# Side chains at a minibinder interface with a formaldehyde-activating enzyme domain

A protein surface that mixes hydrocarbon side chains, charged groups and exposed loop backbone poses a chemical problem: a binder must cover the nonpolar parts while replacing the hydrogen bonds that buried polar groups lose with water. The site considered here belongs to a formaldehyde-activating enzyme domain-containing protein from the Terrabacteria group.

Target sequence: MDGRIGEAWSGTVPDGSHINLVMARRGSPTAASIVGALASPRPGHVPFLAVVEPGVLVRPITLVVNKVTLGHEPLDSITWGAAQLGISQGVLDAVADSLIDPAEAGALVLLVAVWVDPGATDETAVRKANRAATRAAIEDALTDRDANYVRGIAGRREHANNGYYKGE

Starting minibinder, 93 residues: MDEFEEVLDFLDEYQSQALPSHNGVNFGVSAKEEFTEEDYKKAEKVFKILKNAFKEKYGDNTSSEFSKDDLDIKISLFDKDGNVVIEYKQVVR

Modelled complex:
Amino acid sequence: MDGRIGEAWSGTVPDGSHINLVMARRGSPTAASIVGALASPRPGHVPFLAVVEPGVLVRPITLVVNKVTLGHEPLDSITWGAAQLGISQGVLDAVADSLIDPAEAGALVLLVAVWVDPGATDETAVRKANRAATRAAIEDALTDRDANYVRGIAGRREHANNGYYKGE
Amino acid sequence: MDEFEEVLDFLDEYQSQALPSHNGVNFGVSAKEEFTEEDYKKAEKVFKILKNAFKEKYGDNTSSEFSKDDLDIKISLFDKDGNVVIEYKQVVR
């Protein structure tokens, strides 16, 4: 698999989080782009690697980027602490649940873009939300979007909408 | 070219930590008790890959530093004003 994408939301205001996730096979152009992000820091958006504990990276290796610009507490600590830990747990839940074969985990790399609610205060709730959202985003990324899925969506084109469109 | 595969191989071999801070990410190489000359050569190769990618992204007015001692390997990337943008170093055990 290369370039598979998923997303999921979990948790409730103000302690919810949203995950966008890219899953790529090592050696692919997508994987190279993920790893290259380590050299693309911006103020308030410094990428980091998810660990299960000090000195132990999650497998698949998971690069995390935060969506909300960091720079003040408590959001910084909640993102780096609670959200990171939740993401790590969610990746490992996917491995434990056989969504990601343990034998294949070393051949994959993940990028996780996390939105942590700027109003968050409950570290335990943020951790749990990120755990659930990360596992769900991985499952979403693994969903087959075959020809039947594409035909189904195409069949709904006359009902396309979004929250900003007010036309007919 | 798979230069970023070299980075992934390094991460697999040397276990890293990513404990971010306001001054950057503590992207440490999880220690062996003692680093060998070959360990330093691999780290320097990763440093060059990251340095070149950083310079390509942010331009010629950047600089970078690779340093090492008995317990730490540190990779620092600096903006045009000499401020550290990101720092990779071994996390204290």
């Amino acid at each position: 698999m290369d370039g598979r994408i998923g997303e999921a939301w979990s948790g409730t205001v103000p302690d919810g989080s949203h995950i966008n996730l890219v899953m790529a096979r090592r050696g692919s152009p997508t994987a190279a782009s993920i790893v290259g992000a380590l050299a693309s820091p911006r103020p308030g958006h410094v990428p980091f690697l998810a660990v299960v504990e000090p000195g132990v990276l999650v497998r698949p290796i998971t690069l995390v980027v935060n969506k909300v610009t960091l720079g003040h507490e408590p959001l910084d600590s909640i993102t780096w602490g609670a959200a990171q830990l939740g993401i790590s747990q969610g990746v490992l839940d996917a491995v434990a649940d056989s969504l990601i074969d343990p034998a294949e985990a070393g051949a994959l790399v993940l990028l996780v873009a996390v939105w942590v609610d700027p109003g968050a205060t409950d570290e335990t709730a943020v951790r749990k939300a990120n755990r659930a959202a990360t596992r769900a985003a991985i499952e979403d990324a693994l969903t087959d979007r075959d020809a039947n899925y594409v035909r189904g969506i195409a069949g709904r084109r006359e009902h396309a909408n979004n929250g900003y469109y007010k036309g007919e | 070219m798979d230069e970023f595969e070299e980075v992934l191989d390094f991460l697999d071999e040397y276990q890293s930590q990513a404990l971010p801070s306001h001054n950057g990410v503590n992207f440490g190489v999880s220690a062996k008790e003692e680093f060998t000359e070959e360990d330093y050569k691999k780290a320097e190769k990763v440093f060059k890959i990251l340095k070149n990618a950083f310079k390509e992204k942010y331009g010629d007015n950047t600089s970078s530093e690779f340093s090492k001692d008995d317990l730490d390997i540190k990779i620092s990337l600096f903006d045009k004003d000499g401020n550290v943008v990101i720092e990779y170093k071994q996390v204290v055990r």

All structures and outcomes here are computed, with effects on binding assessed from models of the complex rather than measured. Each candidate is made from, and compared with, the baseline, meaning the best design up to that point.

## The binder's first helix and its strands

What happens when binder S16, in the first strand, and D72, in the third, turn hydrophobic through S16V and D72F?

The result is a large predicted gain, and both mutations enter the baseline. V16 rests against target L57, as serine does, but offers it a nonpolar surface. F72 grazes target P41, whereas aspartate has no stable contact. Elsewhere, binder L11 reaches target L57, and binder H22 adds contact with target L70 and a backbone hydrogen bond to G44, although binder A18, V25 and V85 lose contacts. Better hydrophobic matching is plausible, but neither mutation can be credited alone.

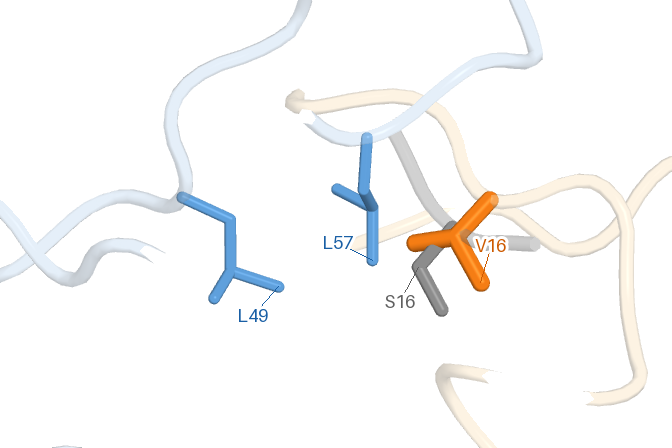
S16V beside target L49 and L57, with the old side chain in gray, the new one in orange and target residues in blue. Here and below, any dashes link polar atoms that lie close in one sampled model; the text counts only contacts that most of the models share.

How does E5L, which removes a charge from the binder's first helix, fare?

It is predicted to be neutral, so the baseline keeps E5. Glutamate forms a salt bridge with target R26 and a hydrogen bond to the backbone of G27. Leucine gives these up and lies against target G27, A31 and A32, so new nonpolar contact may offset the lost polar bonds.

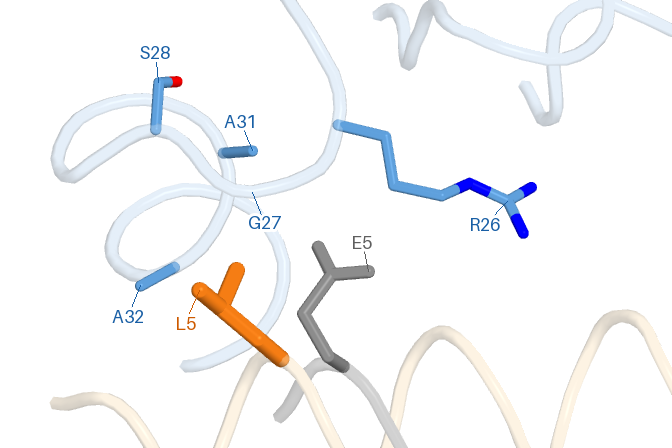
E5L among target R26, G27, S28, A31 and A32.

What about placing two aromatic rings on that helix, with E5W and L11Y?

This candidate is a much poorer predicted binder and is set aside. W5 touches target R26 and A31 without glutamate's polar bonds. Y11 keeps target L49 and reaches L38, but leaves L57 and I61. The salt bridge from binder D12 to target R26 also disappears. The bulky rings may unseat the helix, though their separate effects are unknown.

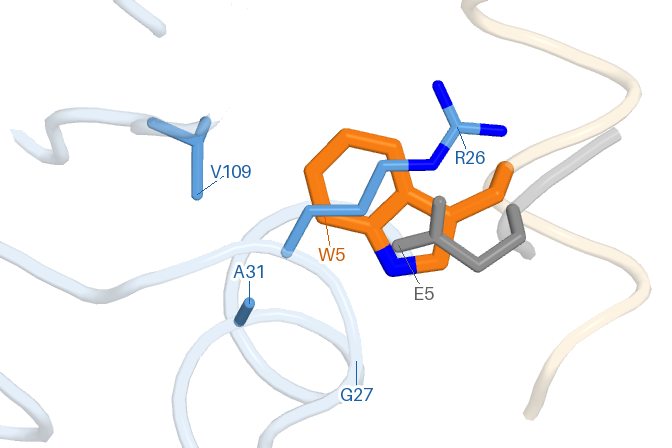
E5W with target R26, G27, A31 and V109.

Suppose V16T and P20S add hydroxyl groups to the binder's first strand and the loop after it. What follows?

The modelled interaction gets far weaker, and neither mutation is kept. T16 contacts target L49 instead of L57. Where proline lies against target F48 and W80, serine only skims W80. Binder L11 also loses target L57 and I61, and binder H22 loses its bond to target G44. Reduced nonpolar coverage could explain this, with either mutation or both responsible.

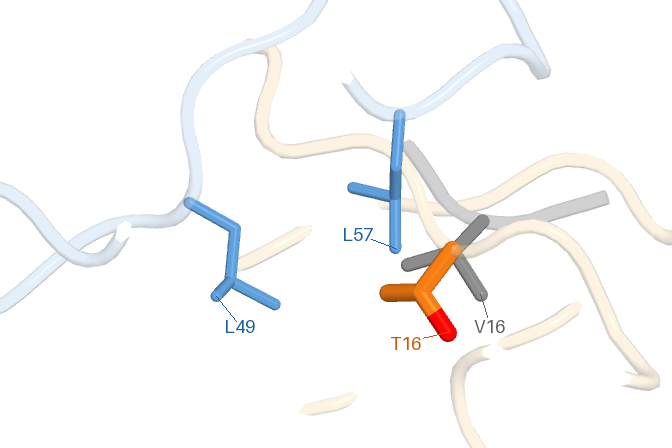
V16T next to target L49 and L57.

Farther along the same binder strand, what does A18T do?

It is predicted to be beneficial and joins the baseline. Alanine makes only glancing contact with target L49, V51 and Q84. Threonine sits against target F48 and L49 and hydrogen-bonds to the L49 backbone. Its methyl and hydroxyl groups seem to suit a spot where hydrophobic side chains flank exposed backbone. The gain comes even though binder V16 loses contact with target L57.

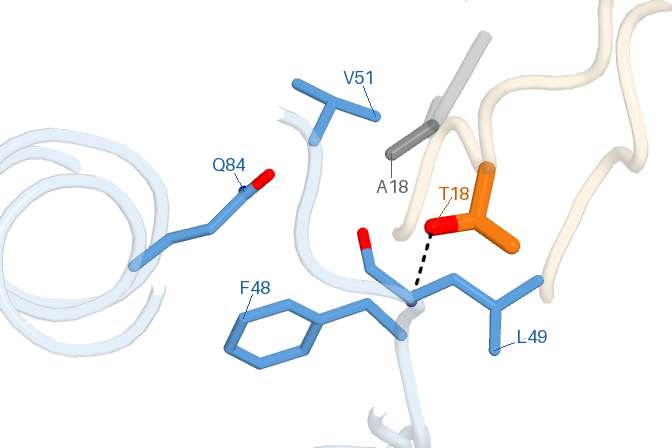
A18T near target F48, L49, V51 and Q84.

## Around the target loop at P41

How does the design respond to L8H in the binder's first helix together with F54S in its second?

The pair brings a predicted loss and is dropped. L8 nestles among target R26, V35, I61 and V109, of which histidine retains only R26. F54 covers target A39 and P41, while serine stays at A39, bonding to its backbone, and releases P41. Both positions shed hydrophobic contact, for which the new hydrogen bond apparently does not compensate.

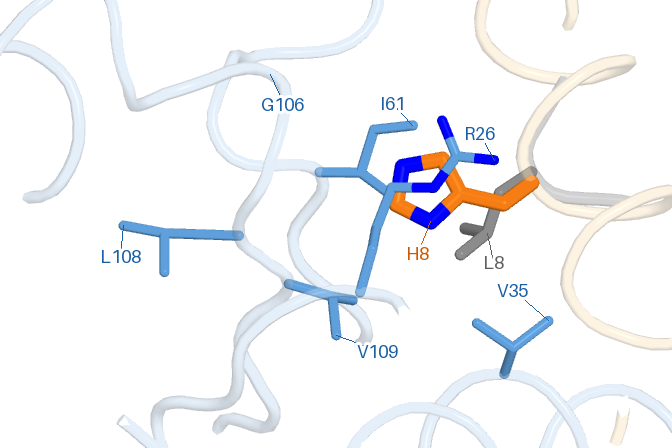
L8H surrounded by target R26, V35, I61 and V109.

What is the effect of shortening a side chain in the binder's third strand with L71A?

The modelled interaction gets weaker, so L71 stays. Leucine lies along target R42 and P43, whereas alanine manages only a faint contact with P41. A methyl group is probably too short to cover this stretch of loop.

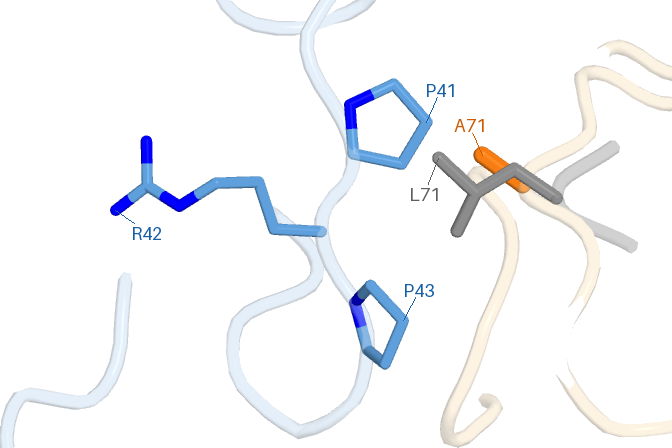
L71A facing target P41, R42 and P43.

And if the same binder position grows instead, through L71Y?

This mutation is predicted to be deleterious too, and the baseline is unchanged. Tyrosine loses target R42 and P43 and finds no lasting replacement, while binder Y58 no longer rests on target P41. With both a smaller and a larger residue falling short, leucine's particular shape appears to matter.

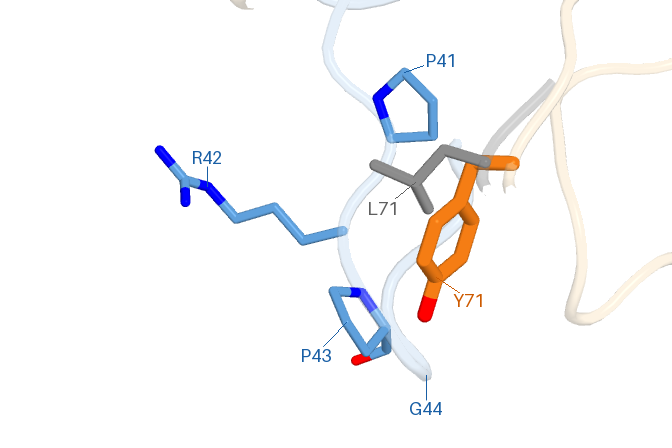
L71Y alongside target P41, R42, P43 and G44.

Where a binder loop runs into the second strand, what comes of N23V and G24L?

There is a large predicted loss, and the candidate is discarded. N23 lightly brushes target P43 and V46, and G24 does the same to P41 and V46. Their replacements merely graze V46, while binder L71 loses target R42 and binder L8 loses target V109. These modest changes hardly explain the size of the effect. Asparagine and glycine can adopt turn conformations that valine and leucine resist, so backbone strain is one possibility.

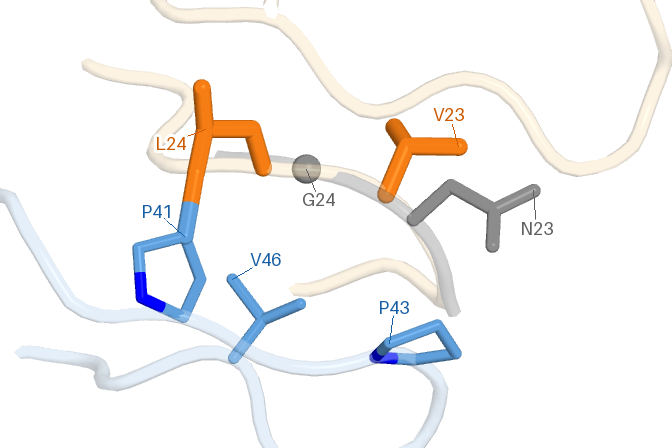
N23V and G24L with target P41, P43 and V46.

## The binder's sheet, second helix and neighbouring loop

In the binder's second strand, how does F27L, an exchange of aromatic for aliphatic, turn out?

The candidate is a better predicted binder and becomes the baseline. Phenylalanine presses against target L38, whereas leucine only just reaches L38 and L49. Meanwhile, binder V25 gains contact with target L38, and binder Q17 hydrogen-bonds to the backbone of target G55. The smaller side chain may let its neighbours settle more closely, which shows why a mutation cannot be judged from its own contacts alone.

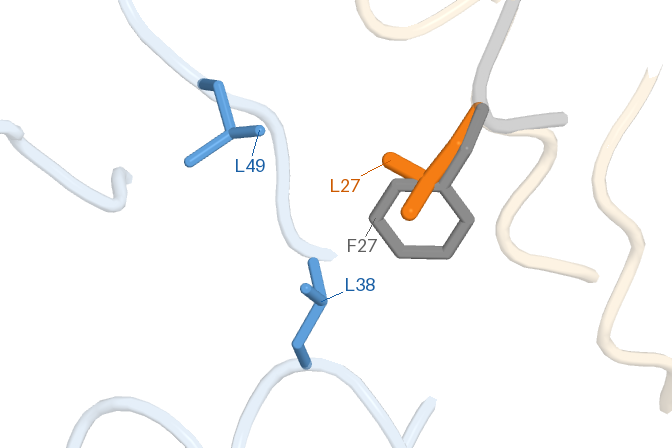
F27L beside target L38 and L49.

Does it matter which positive residue the binder's second helix presents, as in K57R?

The swap is predicted to be neutral, and K57 is retained. Both side chains lean on target S40, and arginine's guanidinium group finds no additional partner.

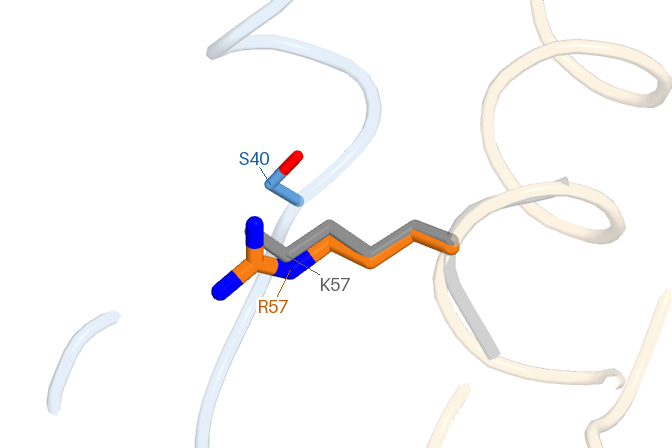
K57R next to target S40.

What if T18V replaces the hydroxyl at binder position 18 with a methyl group?

The modelled interaction stays about as strong, so T18 remains. Valine loses the hydrogen bond to the target L49 backbone but contacts both F48 and L49, and binder V25 picks up target P47. The hydrogen bond thus looks replaceable. Threonine's advantage over alanine may owe more to the branched shape it shares with valine.

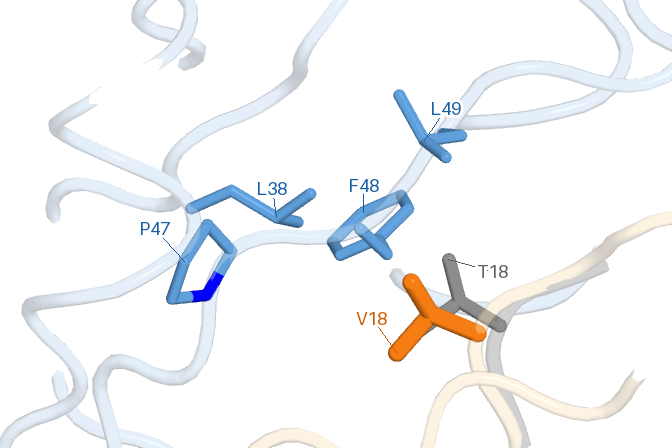
T18V among target L38, P47, F48 and L49.

How does the binder's second strand respond to a negative charge, introduced by L27D?

The mutation is predicted to be strongly deleterious and is not adopted. Aspartate loses leucine's light contacts with target L38 and L49. Binder L11 also parts from target L57 and I61, although binder Q15 and D12 move onto them. A carboxylate is costly to strip of water in nonpolar surroundings and may also disturb the binder's own fold. Light contact with the target does not mean that any residue will do.

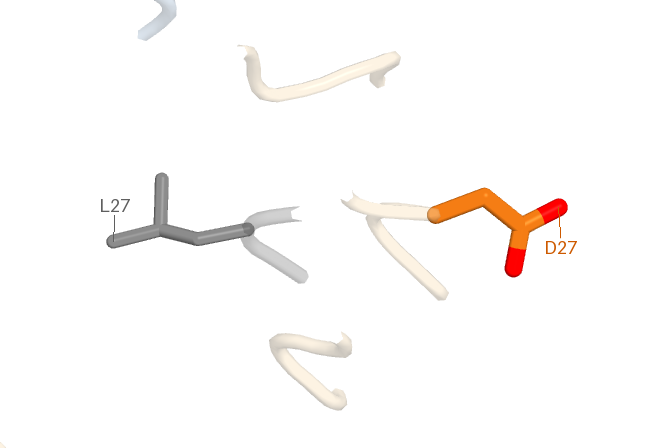
L27D, with the old binder laid onto the new pose and no target residue near enough to draw.

What results from combining L50R and Y58F in the binder's second helix?

The outcome is a predicted loss, leaving the baseline as it is. L50 only skims target L38 and A39, and arginine adds a hydrogen bond to the L38 backbone. F58 keeps target S40 but loses both tyrosine's contact with P41 and its hydrogen bond to that residue's backbone. Binder L8 and L11 shed hydrophobic contacts as well. The missing hydroxyl, the new charge near nonpolar residues, or both could be responsible.

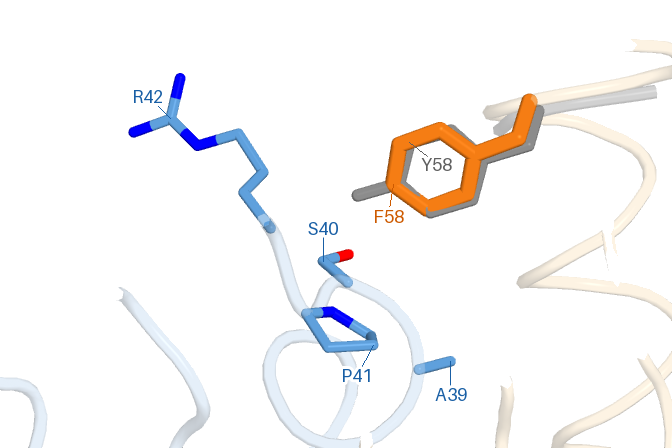
Y58F facing target A39, S40, P41 and R42.

On the same helix, how do F54W and K57H fare together?

They give a poorer predicted binder and are not carried forward. Tryptophan keeps phenylalanine's contact with target P41 but loses A39, and histidine scarcely reaches target S40, where lysine rests. Binder Y58 also stops lying against target P41. The new rings seem to fit this loop less well, though their contributions cannot be separated.

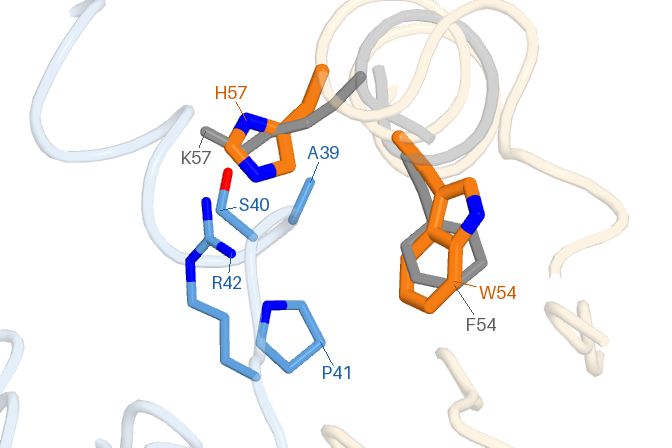
F54W and K57H alongside target A39, S40, P41 and R42.

In the loop after the binder's first strand, what does P20N change?

Predicted binding is essentially unchanged, and the baseline keeps P20. Asparagine lies against target W80 as proline does, while binder L8 loses target V109 and binder V25 loses target V46. Proline's ring therefore seems dispensable. This does not settle the earlier V16T and P20S result, because serine makes less contact with W80.

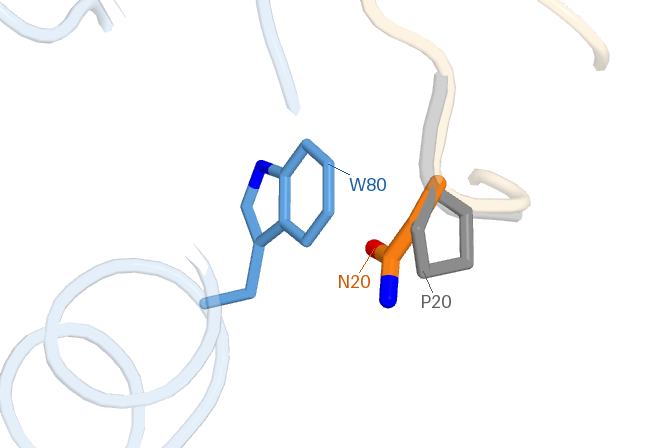
P20N beside target W80.

## The interface as a whole

The best design carries S16V, A18T, F27L and D72F, and is a far better predicted binder than the start.

Its sequence: MDEFEEVLDFLDEYQVQTLPSHNGVNLGVSAKEEFTEEDYKKAEKVFKILKNAFKEKYGDNTSSEFSKDDLFIKISLFDKDGNVVIEYKQVVR

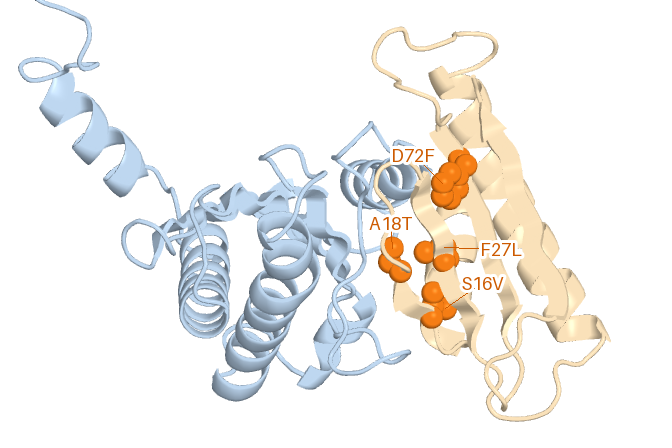
The whole final complex, with the target in pale blue, the binder in pale orange and side chains that differ from the start as orange spheres.

The predictions favor a binder helix that lays F4, V7, L8 and L11 across the target's hydrophobic patch around V35, L49, L57 and I61. Beside it, binder E5, D9 and D12 pair with target R26, and D12 also with R59, although leucine can stand in at position 5.

In the binder's sheet, they favor a small branched residue, threonine or valine, at 18 against target F48, and leucine over phenylalanine or aspartate at 27. Binder V16 and F72 are supported as a pair. Binder H22 hydrogen-bonds to target G44 and D76 but is never varied, and either proline or asparagine at binder position 20 can cover target W80.

Along target A39 to P43, the preferred binder residues are F54, lysine or arginine at 57, Y58 with its backbone-directed hydrogen bond, and L71.

The models disfavor aspartate at binder position 27 and alanine or tyrosine at 71. They also disfavor, as pairs, large aromatics at 5 and 11, polar replacements at 8 and 54 or at 16 and 20, branched hydrophobic residues at 23 and 24, L50R with Y58F, and F54W with K57H. Overall, they favor nonpolar side chains sized to their space, since added bulk or a new hydrogen bond does not reliably make up for lost fit.